Biochemist: The target is a zinc finger DksA/TraR C4-type domain-containing protein from Bacteria candidate phyla: MNTKQYQQALEDEQHIVVAELRTLGVENPENPGDWITTSSGVNEADENVVADRTEDWAARRATLALLETRYKNIIRALNKIEAGTYGTCEICNNAIETARLDANPAARTCKTHLEAEGELEN

The starting nanobody, numbered sequentially along its chain, is: QVQLVESGGGLAQAGGSLRLSCAASGRTSSLNVMAWFRQPPGKEREFVAAGRRRSGATYYADSVKGRFTISRDNAKNTVYLQMNSLKPEDTAVYYCAAAMFAHDFGPSSFAYWGQGTQVTVSS

In silico complex, binder last:
């Protein structure tokens, strides 16, 4: 499989995800890839400010969790390209459809196992 | 918020050409994938073409490959659809769509939509 276009797409997505994660939190300097949520740029130790933003903060945490999952899947896919194992369904080991990889280069499963993908371990 | 506004639709003869534009405004920095869909009369909305922002990668439905070209002007946050060799089957309302990530090229993968522009191709 020629993976060059998928590598470029994954790197583009990585750039966007990192930019969005930085607006929502600060990467943990002692554990790269692990993001710490901040409440609109304030220290979480200030609980009075956090309480005033409860609804906004919950939405930010949900978005952060989705972006962290996407980030991990991007990195996983890039590692698979480097290792020569990219494009194989993690559930059945069949090839992932080209149309699926075109739309979602971080896909972990074929179309048959699309609904099971969210239950895979990070 | 993101707003998408299509333009450039209209009436064309079979074999002719049209160029559609989709201008994106608002918080556009996270838009990675922009796409064109169409809804023919009496049919469901179907994928036409998509493009990625940074790599410039493009994707086409089989029915339009070789005839349609998607392109992007990043300075204007505008995506174009050049439609050549038009056929009566291309008659549809064309929609612009955008997402941070697409899981597939189905309409449910796209968070933002324009109101559509009519393209009519007569024989």
């Amino acid at each position: 499989m020629n993976t060059k276009q998928y590598q470029q797409a994954l790197e583009d997505e990585q750039h966007i995800v990192v930019a969005e994660l930085r607006t929502l939190g600060v990467e943990n300097p002692e554990n790269p890839g692990d993001w710490i949520t901040t409440s609109s740029g304030v220290n979480e130790a200030d609980e009075n400010v956090v309480a005033d933003r409860t609804e906004d903060w919950a939405a930010r945490r949900a978005t952060l969790a989705l972006l962290e999952t996407r980030y991990k899947n991007i990195i996983r896919a890039l590692n698979k390209i480097e290792a020569g194992t990219y494009g194989t369904c993690e559930i059945c080991n069949n090839a992932i459809e080209t149309a699926r990889l075109d739309a979602n280069p971080a896909a972990r499963t074929c179309k048959t196992h699309l609904e099971a993908e969210g239950e895979l371990e990070n | 918020q993101v707003q998408l506004v299509e333009s450039g639709g209209g009436l064309a003869q079979a074999g002719g050409s049209l160029r559609l534009s989709c201008a994106a405004s608002g918080r556009t920095s996270s838009l990675n994938v922009m796409a064109w869909f169409r809804q023919p009369p009496g049919k469901e909305r179907e994928f036409v073409a998509a493009g990625r922002r940074r790599s410039g990668a493009t994707y086409y439905a089989d029915s339009v490959k070789g005839r349609f070209t998607i392109s992007r002007d990043n300075a204007k946050n505008t995506v174009y659809l050049q439609m050549n060799s038009l056929k009566p089957e291309d008659t549809a309302v064309y929609y612009c769509a955008a997402a941070m990530f697409a899981h597939d090229f189905g309409p449910s993968s796209f968070a933002y939509w324009g109101q559509g522009t009519q393209v009519t191709v007569s024989s």

Structural biologist: Every structure and every effect of an edit here comes from computational prediction, not measurement.

Biochemist: What happens in the first trial, R27→W/Y59→G/F105→Q?

Structural biologist: Predicted affinity decreases sharply, and no reliable binding arrangement emerges. In the starting binder, R27 in CDR1 forms a salt bridge with the target's E20, Y59 in CDR2 rests on target D102, and F105 in CDR3 covers target D102 and A103. Losing a charge and both rings could hurt in several ways.

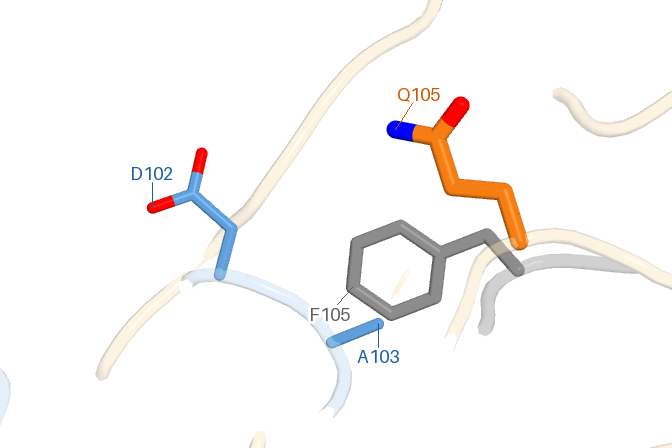
F105→Q overlaid on the earlier pose near target D102 and A103, with the old side chain gray, the new one orange and target residues blue. Only one of the repeated predictions is pictured each time, with dashes for its possible hydrogen bonds; the description keeps to bonds found in a majority of the models.

Biochemist: What about S29→L alone, in CDR1?

Structural biologist: The predicted effect is strongly negative, leaving the binder's placement uncertain. Serine only grazes target E20, so its contacts hardly explain this. Perhaps a small polar residue suits the loop beside that carboxylate.

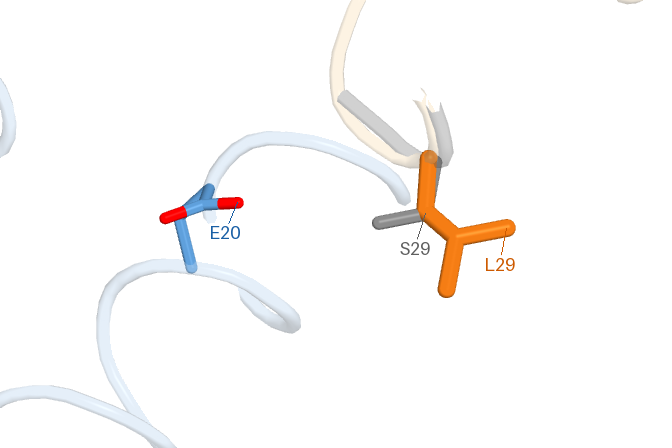
S29→L beside target E20.

Biochemist: And R27→K/R52→Y/Y59→R?

Structural biologist: These are expected to hurt badly, with no dependable pose. The binder's R52, in CDR2, pairs with target E13, lies against A9 and hydrogen-bonds to the target backbone at D102 and A103. Tyrosine cannot supply its charge, though the edits beside target E20 and D102 may also contribute.

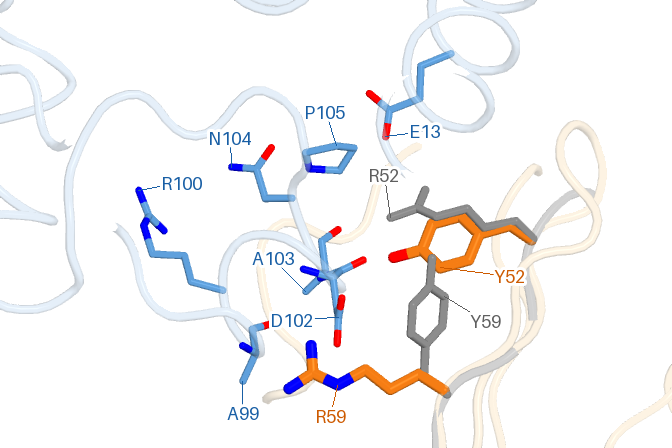
R52→Y/Y59→R overlaid on the earlier pose near target E13, D102 and A103.

Biochemist: How does R54→K/F101→E/D104→W fare?

Structural biologist: It is predicted to destabilize the complex severely, and the docking becomes unclear. Binder R54, in CDR2, engages target D12 and H15. In CDR3, F101 sits against target E13, V17, L67 and R70, while D104 just brushes target A103. Putting an acid on that partly nonpolar patch, near E13, is a plausible but unisolated cause.

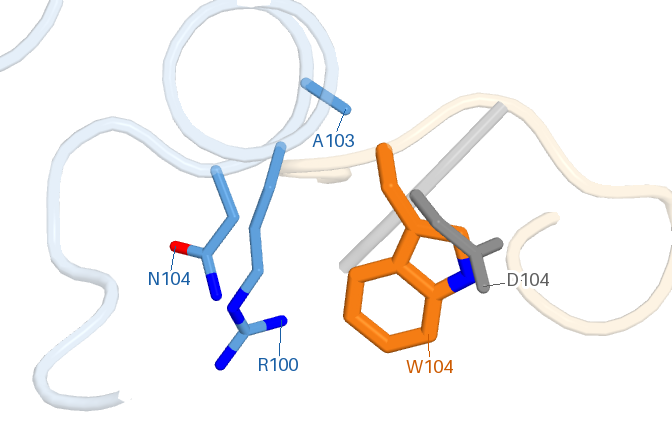
D104→W overlaid on the earlier pose near target R100, A103 and N104.

Biochemist: What comes of S30→L/R54→P/Y59→S?

Structural biologist: Predicted affinity decreases steeply, without a trustworthy pose. Binder S30 in CDR1 had rested on target E20, and Y59 on target D102. Proline can reproduce neither R54's salt bridge to target D12 nor its hydrogen bond to H15, and may also distort CDR2.

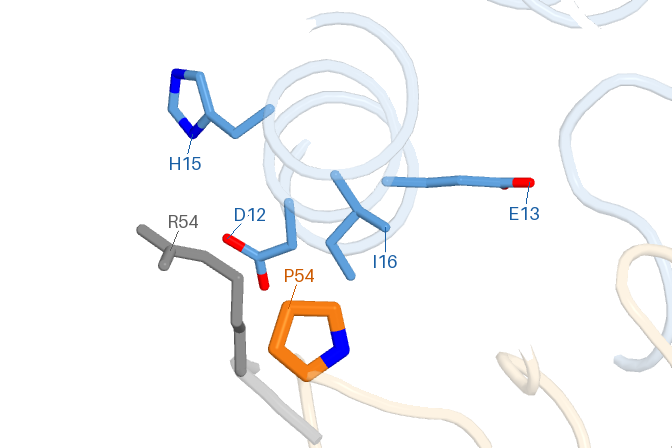
R54→P near target D12, E13, H15 and I16.

Biochemist: Suppose we take R27→N/R54→Y/H103→K.

Structural biologist: The predicted effect is very negative, and the complex is poorly defined. The binder gives up the arginines that pair with target E20 and D12. Its H103, in CDR3, lightly touches target R100, A103 and N104, so lysine there could also be repelled by R100.

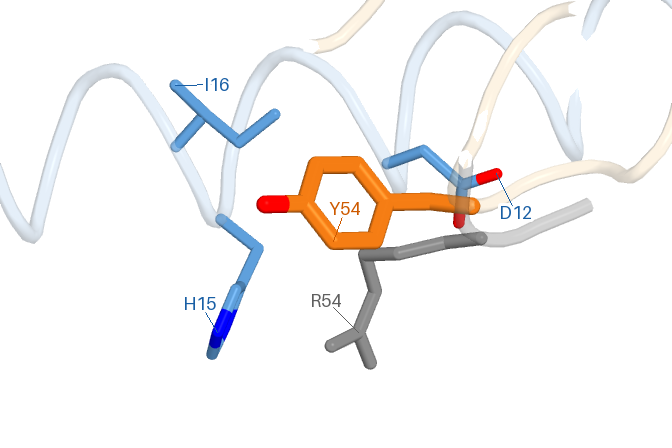
R54→Y overlaid on the earlier pose near target D12, H15 and I16.

Biochemist: What does A102→V do in CDR3?

Structural biologist: Predicted affinity increases greatly, and this becomes the current lead. The binder's alanine only skims target R70, A103 and N104, whereas valine packs against A103. Its extra methyl groups probably fill space beside that small nonpolar residue.

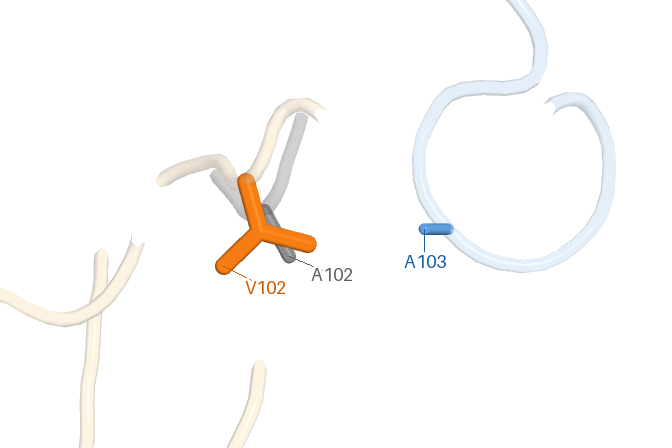
A102→V beside target A103.

Biochemist: And V102→H at the same position?

Structural biologist: That is expected to hurt greatly, and no convincing pose remains. A larger, more polar ring replaces the valine lying on target A103. I infer that this spot prefers something compact and nonpolar, so valine stays.

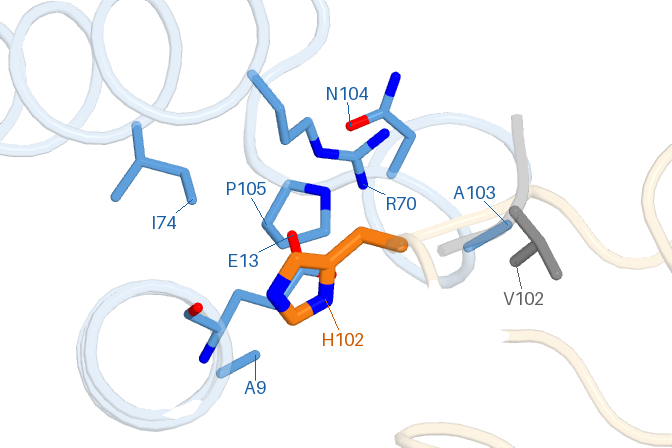
V102→H overlaid on the earlier pose near target R70, A103, N104 and P105.

Biochemist: What follows from N32→D/S55→E/M100→F?

Structural biologist: The predicted effect is strongly negative, with the binding geometry unresolved. Binder N32 in CDR1 rests on target I16, M100 in CDR3 on I16 and E20, and S55 in CDR2 now just grazes target Q8 and D12. Adding acids opposite an acidic helix may cause repulsion, and phenylalanine may fit less easily than flexible methionine.

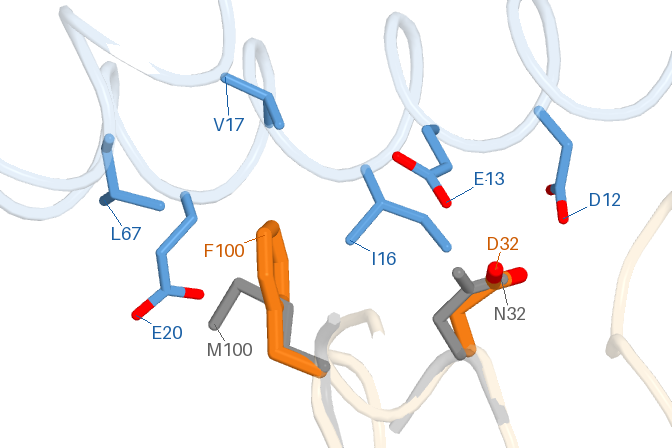
M100→F/N32→D overlaid on the earlier pose near target D12, E13, I16 and E20.

Biochemist: How about S30→R/Y59→M?

Structural biologist: Predicted affinity decreases. Binder S30 has little contact with target I16 and E20 in the current lead, and arginine makes a salt bridge to E20, but the binder's R27 loses its own. That looks like an exchange of partners with no net gain. Methionine rests on target D102 as tyrosine did, so the contacts don't settle which edit costs more.

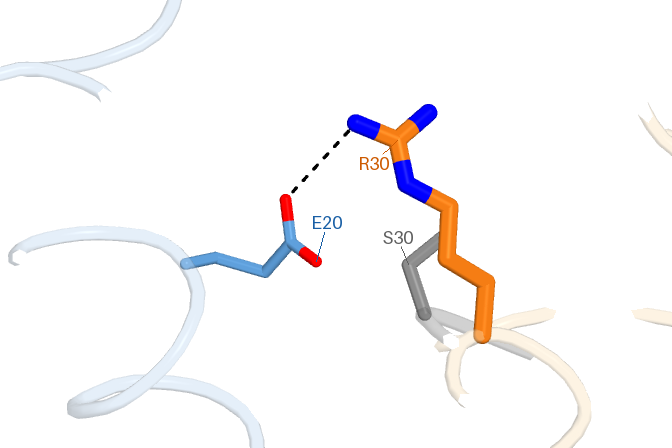
S30→R beside target E20.

Biochemist: What is the result of V102→P/H103→E?

Structural biologist: The pair is predicted to stabilize the complex, and both edits enter the current lead. Proline touches target A103 and N104 only lightly, giving up valine's packing. Where histidine made glancing contacts, glutamate forms a salt bridge with target R100 and a hydrogen bond to N104, despite the like charge of target E117 nearby.

Elsewhere, binder S29 now packs and hydrogen-bonds against target E20, and F101 reaches I16. The charge pairing is an appealing explanation, but proline may also shape the loop, and neither edit appears alone.

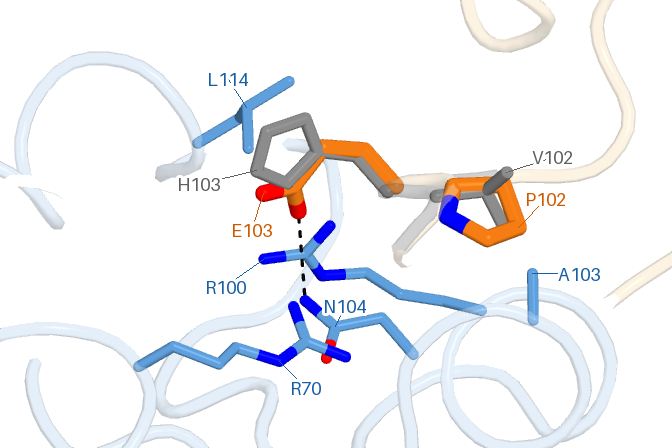
H103→E/V102→P near target R100, A103 and N104.

Biochemist: Where does R52→V/Y59→H/F105→L leave us?

Structural biologist: With a large decrease in predicted affinity and no credible pose. Valine cannot replace binder R52's salt bridge to target E13 or its hydrogen bonds to the target backbone. The other edits alter both rings lying on target D102, so that loop may lose several supports together.

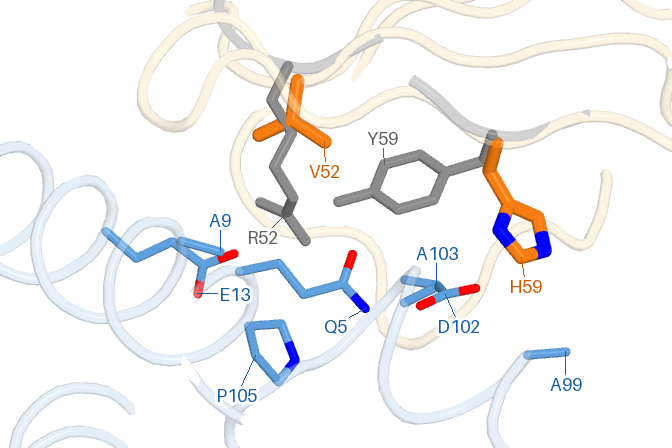
R52→V/Y59→H overlaid on the earlier pose near target A9, E13, D102 and A103.

Biochemist: And F101→D/D104→W/F105→A?

Structural biologist: These are predicted to destabilize the complex heavily, leaving its arrangement in doubt. Binder F101 covers target E13, I16, V17 and R70, a surface aspartate seems ill suited to. Alanine likely gives up F105's packing on target D102 and A103, while tryptophan adds bulk where binder D104 scarcely meets the target.

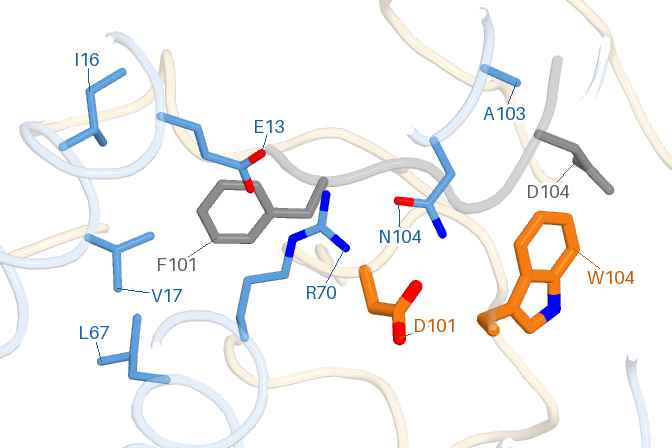
F101→D/D104→W near target E13, I16, V17, R70 and A103.

Biochemist: What does R52→Y do by itself?

Structural biologist: Its predicted effect is strongly negative. Tyrosine still hydrogen-bonds to the target backbone at D102 and A103, but loses the salt bridge to E13 and the packing on A9. Binder S30 settles on target E20, while S29 lets go of it and R54 loses its salt bridge to D12. Backbone bonds thus seem insufficient without arginine's charge and reach.

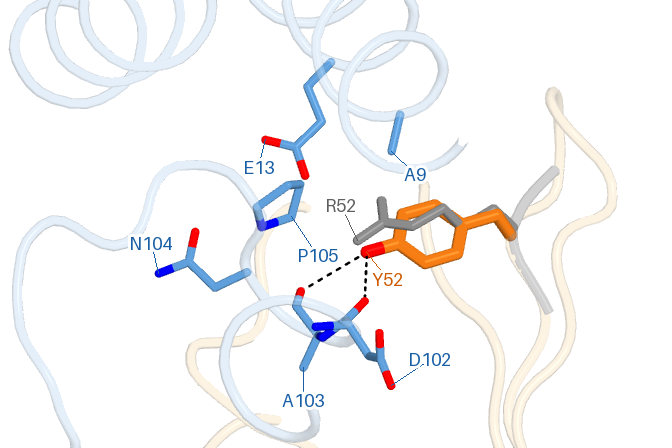
R52→Y near target A9, E13, D102 and A103.

Biochemist: What about S55→G/Y59→A/G106→S?

Structural biologist: They are expected to help, and all three join the current lead. Binder position 55 goes from a backbone hydrogen bond with target D12 to a faint touch, and R54 loses packing on I16. Alanine still rests on target D102, and CDR3 position 106 has no steady contact before or after. The contacts don't explain the gain, though they suggest that position 59 needs no ring.

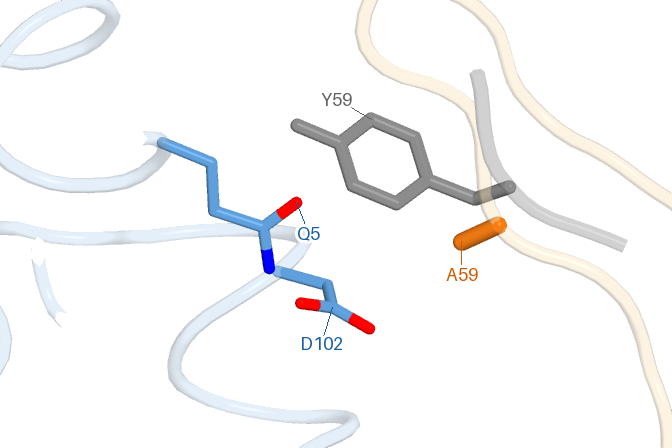
Y59→A near target Q5 and D102.

Biochemist: Does D104→E change anything?

Structural biologist: Predicted affinity is essentially unchanged, so the current lead keeps aspartate. It only brushes target A103 and L114, while the longer glutamate packs on L114 and forms a salt bridge with K111. The cost of desolvating and ordering those charged side chains may cancel the benefit.

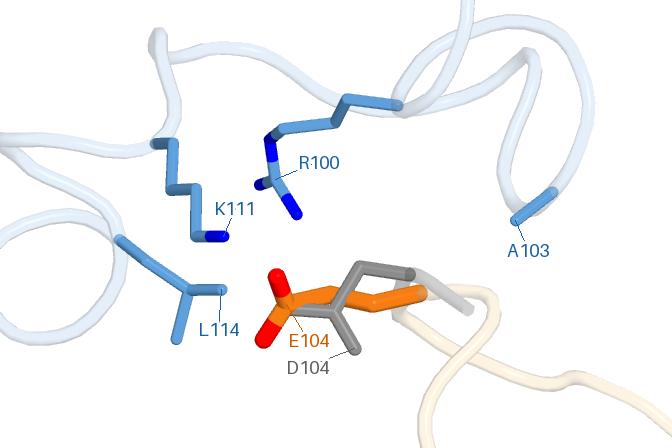
D104→E near target R100, A103, K111 and L114.

Biochemist: How does S29→Y/R52→G turn out?

Structural biologist: It is expected to hurt severely, and the pose shifts. Tyrosine trades serine's hydrogen bond to target E20 for packing on E20 and T63. Glycine keeps none of R52's contacts. Binder F101 and E103 gain packing on target L67 and L114 respectively, but R27 loses its bridge to E20, N32 leaves I16, and A59 leaves D102. This fits R52 being an anchor, although position 29 may share the blame.

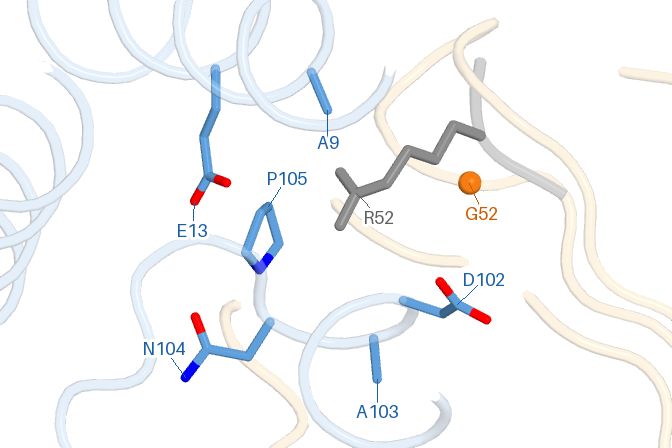
R52→G near target A9, E13, D102, A103 and P105.

Biochemist: And R54→Y/D104→M/F105→L?

Structural biologist: The predicted effect is negative. Tyrosine packs on target D12 and I16 but lacks arginine's salt bridge. Methionine reaches target R100, K111 and L114, well beyond aspartate's light touch, while leucine keeps target A103 and loses D102. Binder S29 also loses its hydrogen bond to E20, and F101 its contact with I16. The added packing apparently cannot repay these losses.

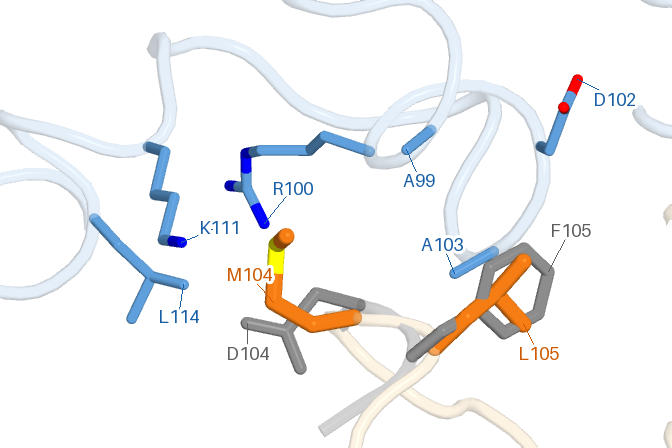
F105→L/D104→M near target R100, D102, A103, K111 and L114.

Biochemist: Which design is best overall?

Structural biologist: The one carrying S55→G/Y59→A/A102→P/H103→E/G106→S relative to the start. Its predicted affinity is far higher, and its interface is modelled with confidence.

Its sequence is: QVQLVESGGGLAQAGGSLRLSCAASGRTSSLNVMAWFRQPPGKEREFVAAGRRRGGATAYADSVKGRFTISRDNAKNTVYLQMNSLKPEDTAVYYCAAAMFPEDFSPSSFAYWGQGTQVTVSS

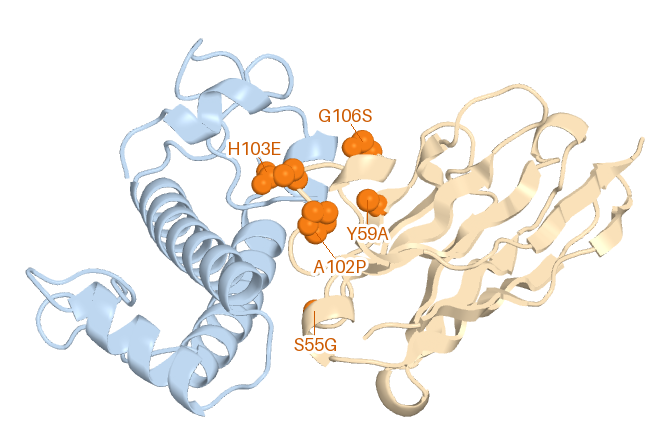
The whole final complex, with the target pale blue, the binder pale orange and side chains that differ from the start as orange spheres.

Biochemist: What does this target want from a binder?

Structural biologist: The predictions favor arginines facing its acidic helix: binder R27 at E20, R54 at D12, and R52 at E13, also reaching the target backbone at D102 and A103. R52 has the clearest support, since replacing it alone is expected to hurt greatly. Small, polar S29 suits the spot beside E20.

They also favor keeping binder N32 and M100 on target I16, aromatic F101 over I16 and V17, and aromatic F105 on target D102 and A103, though these are only changed in combinations. Binder position 102 suits a compact nonpolar residue: valine, or proline together with E103, whose acid meets target R100 and N104. Alanine suffices at binder position 59.

They disfavor removing those arginines, putting acids at binder position 101 or opposite the acidic helix, and using leucine at 29 or histidine at 102. Extra contacts from binder positions 30 and 104 bring no predicted gain in the variants tried, so a new salt bridge is not enough by itself.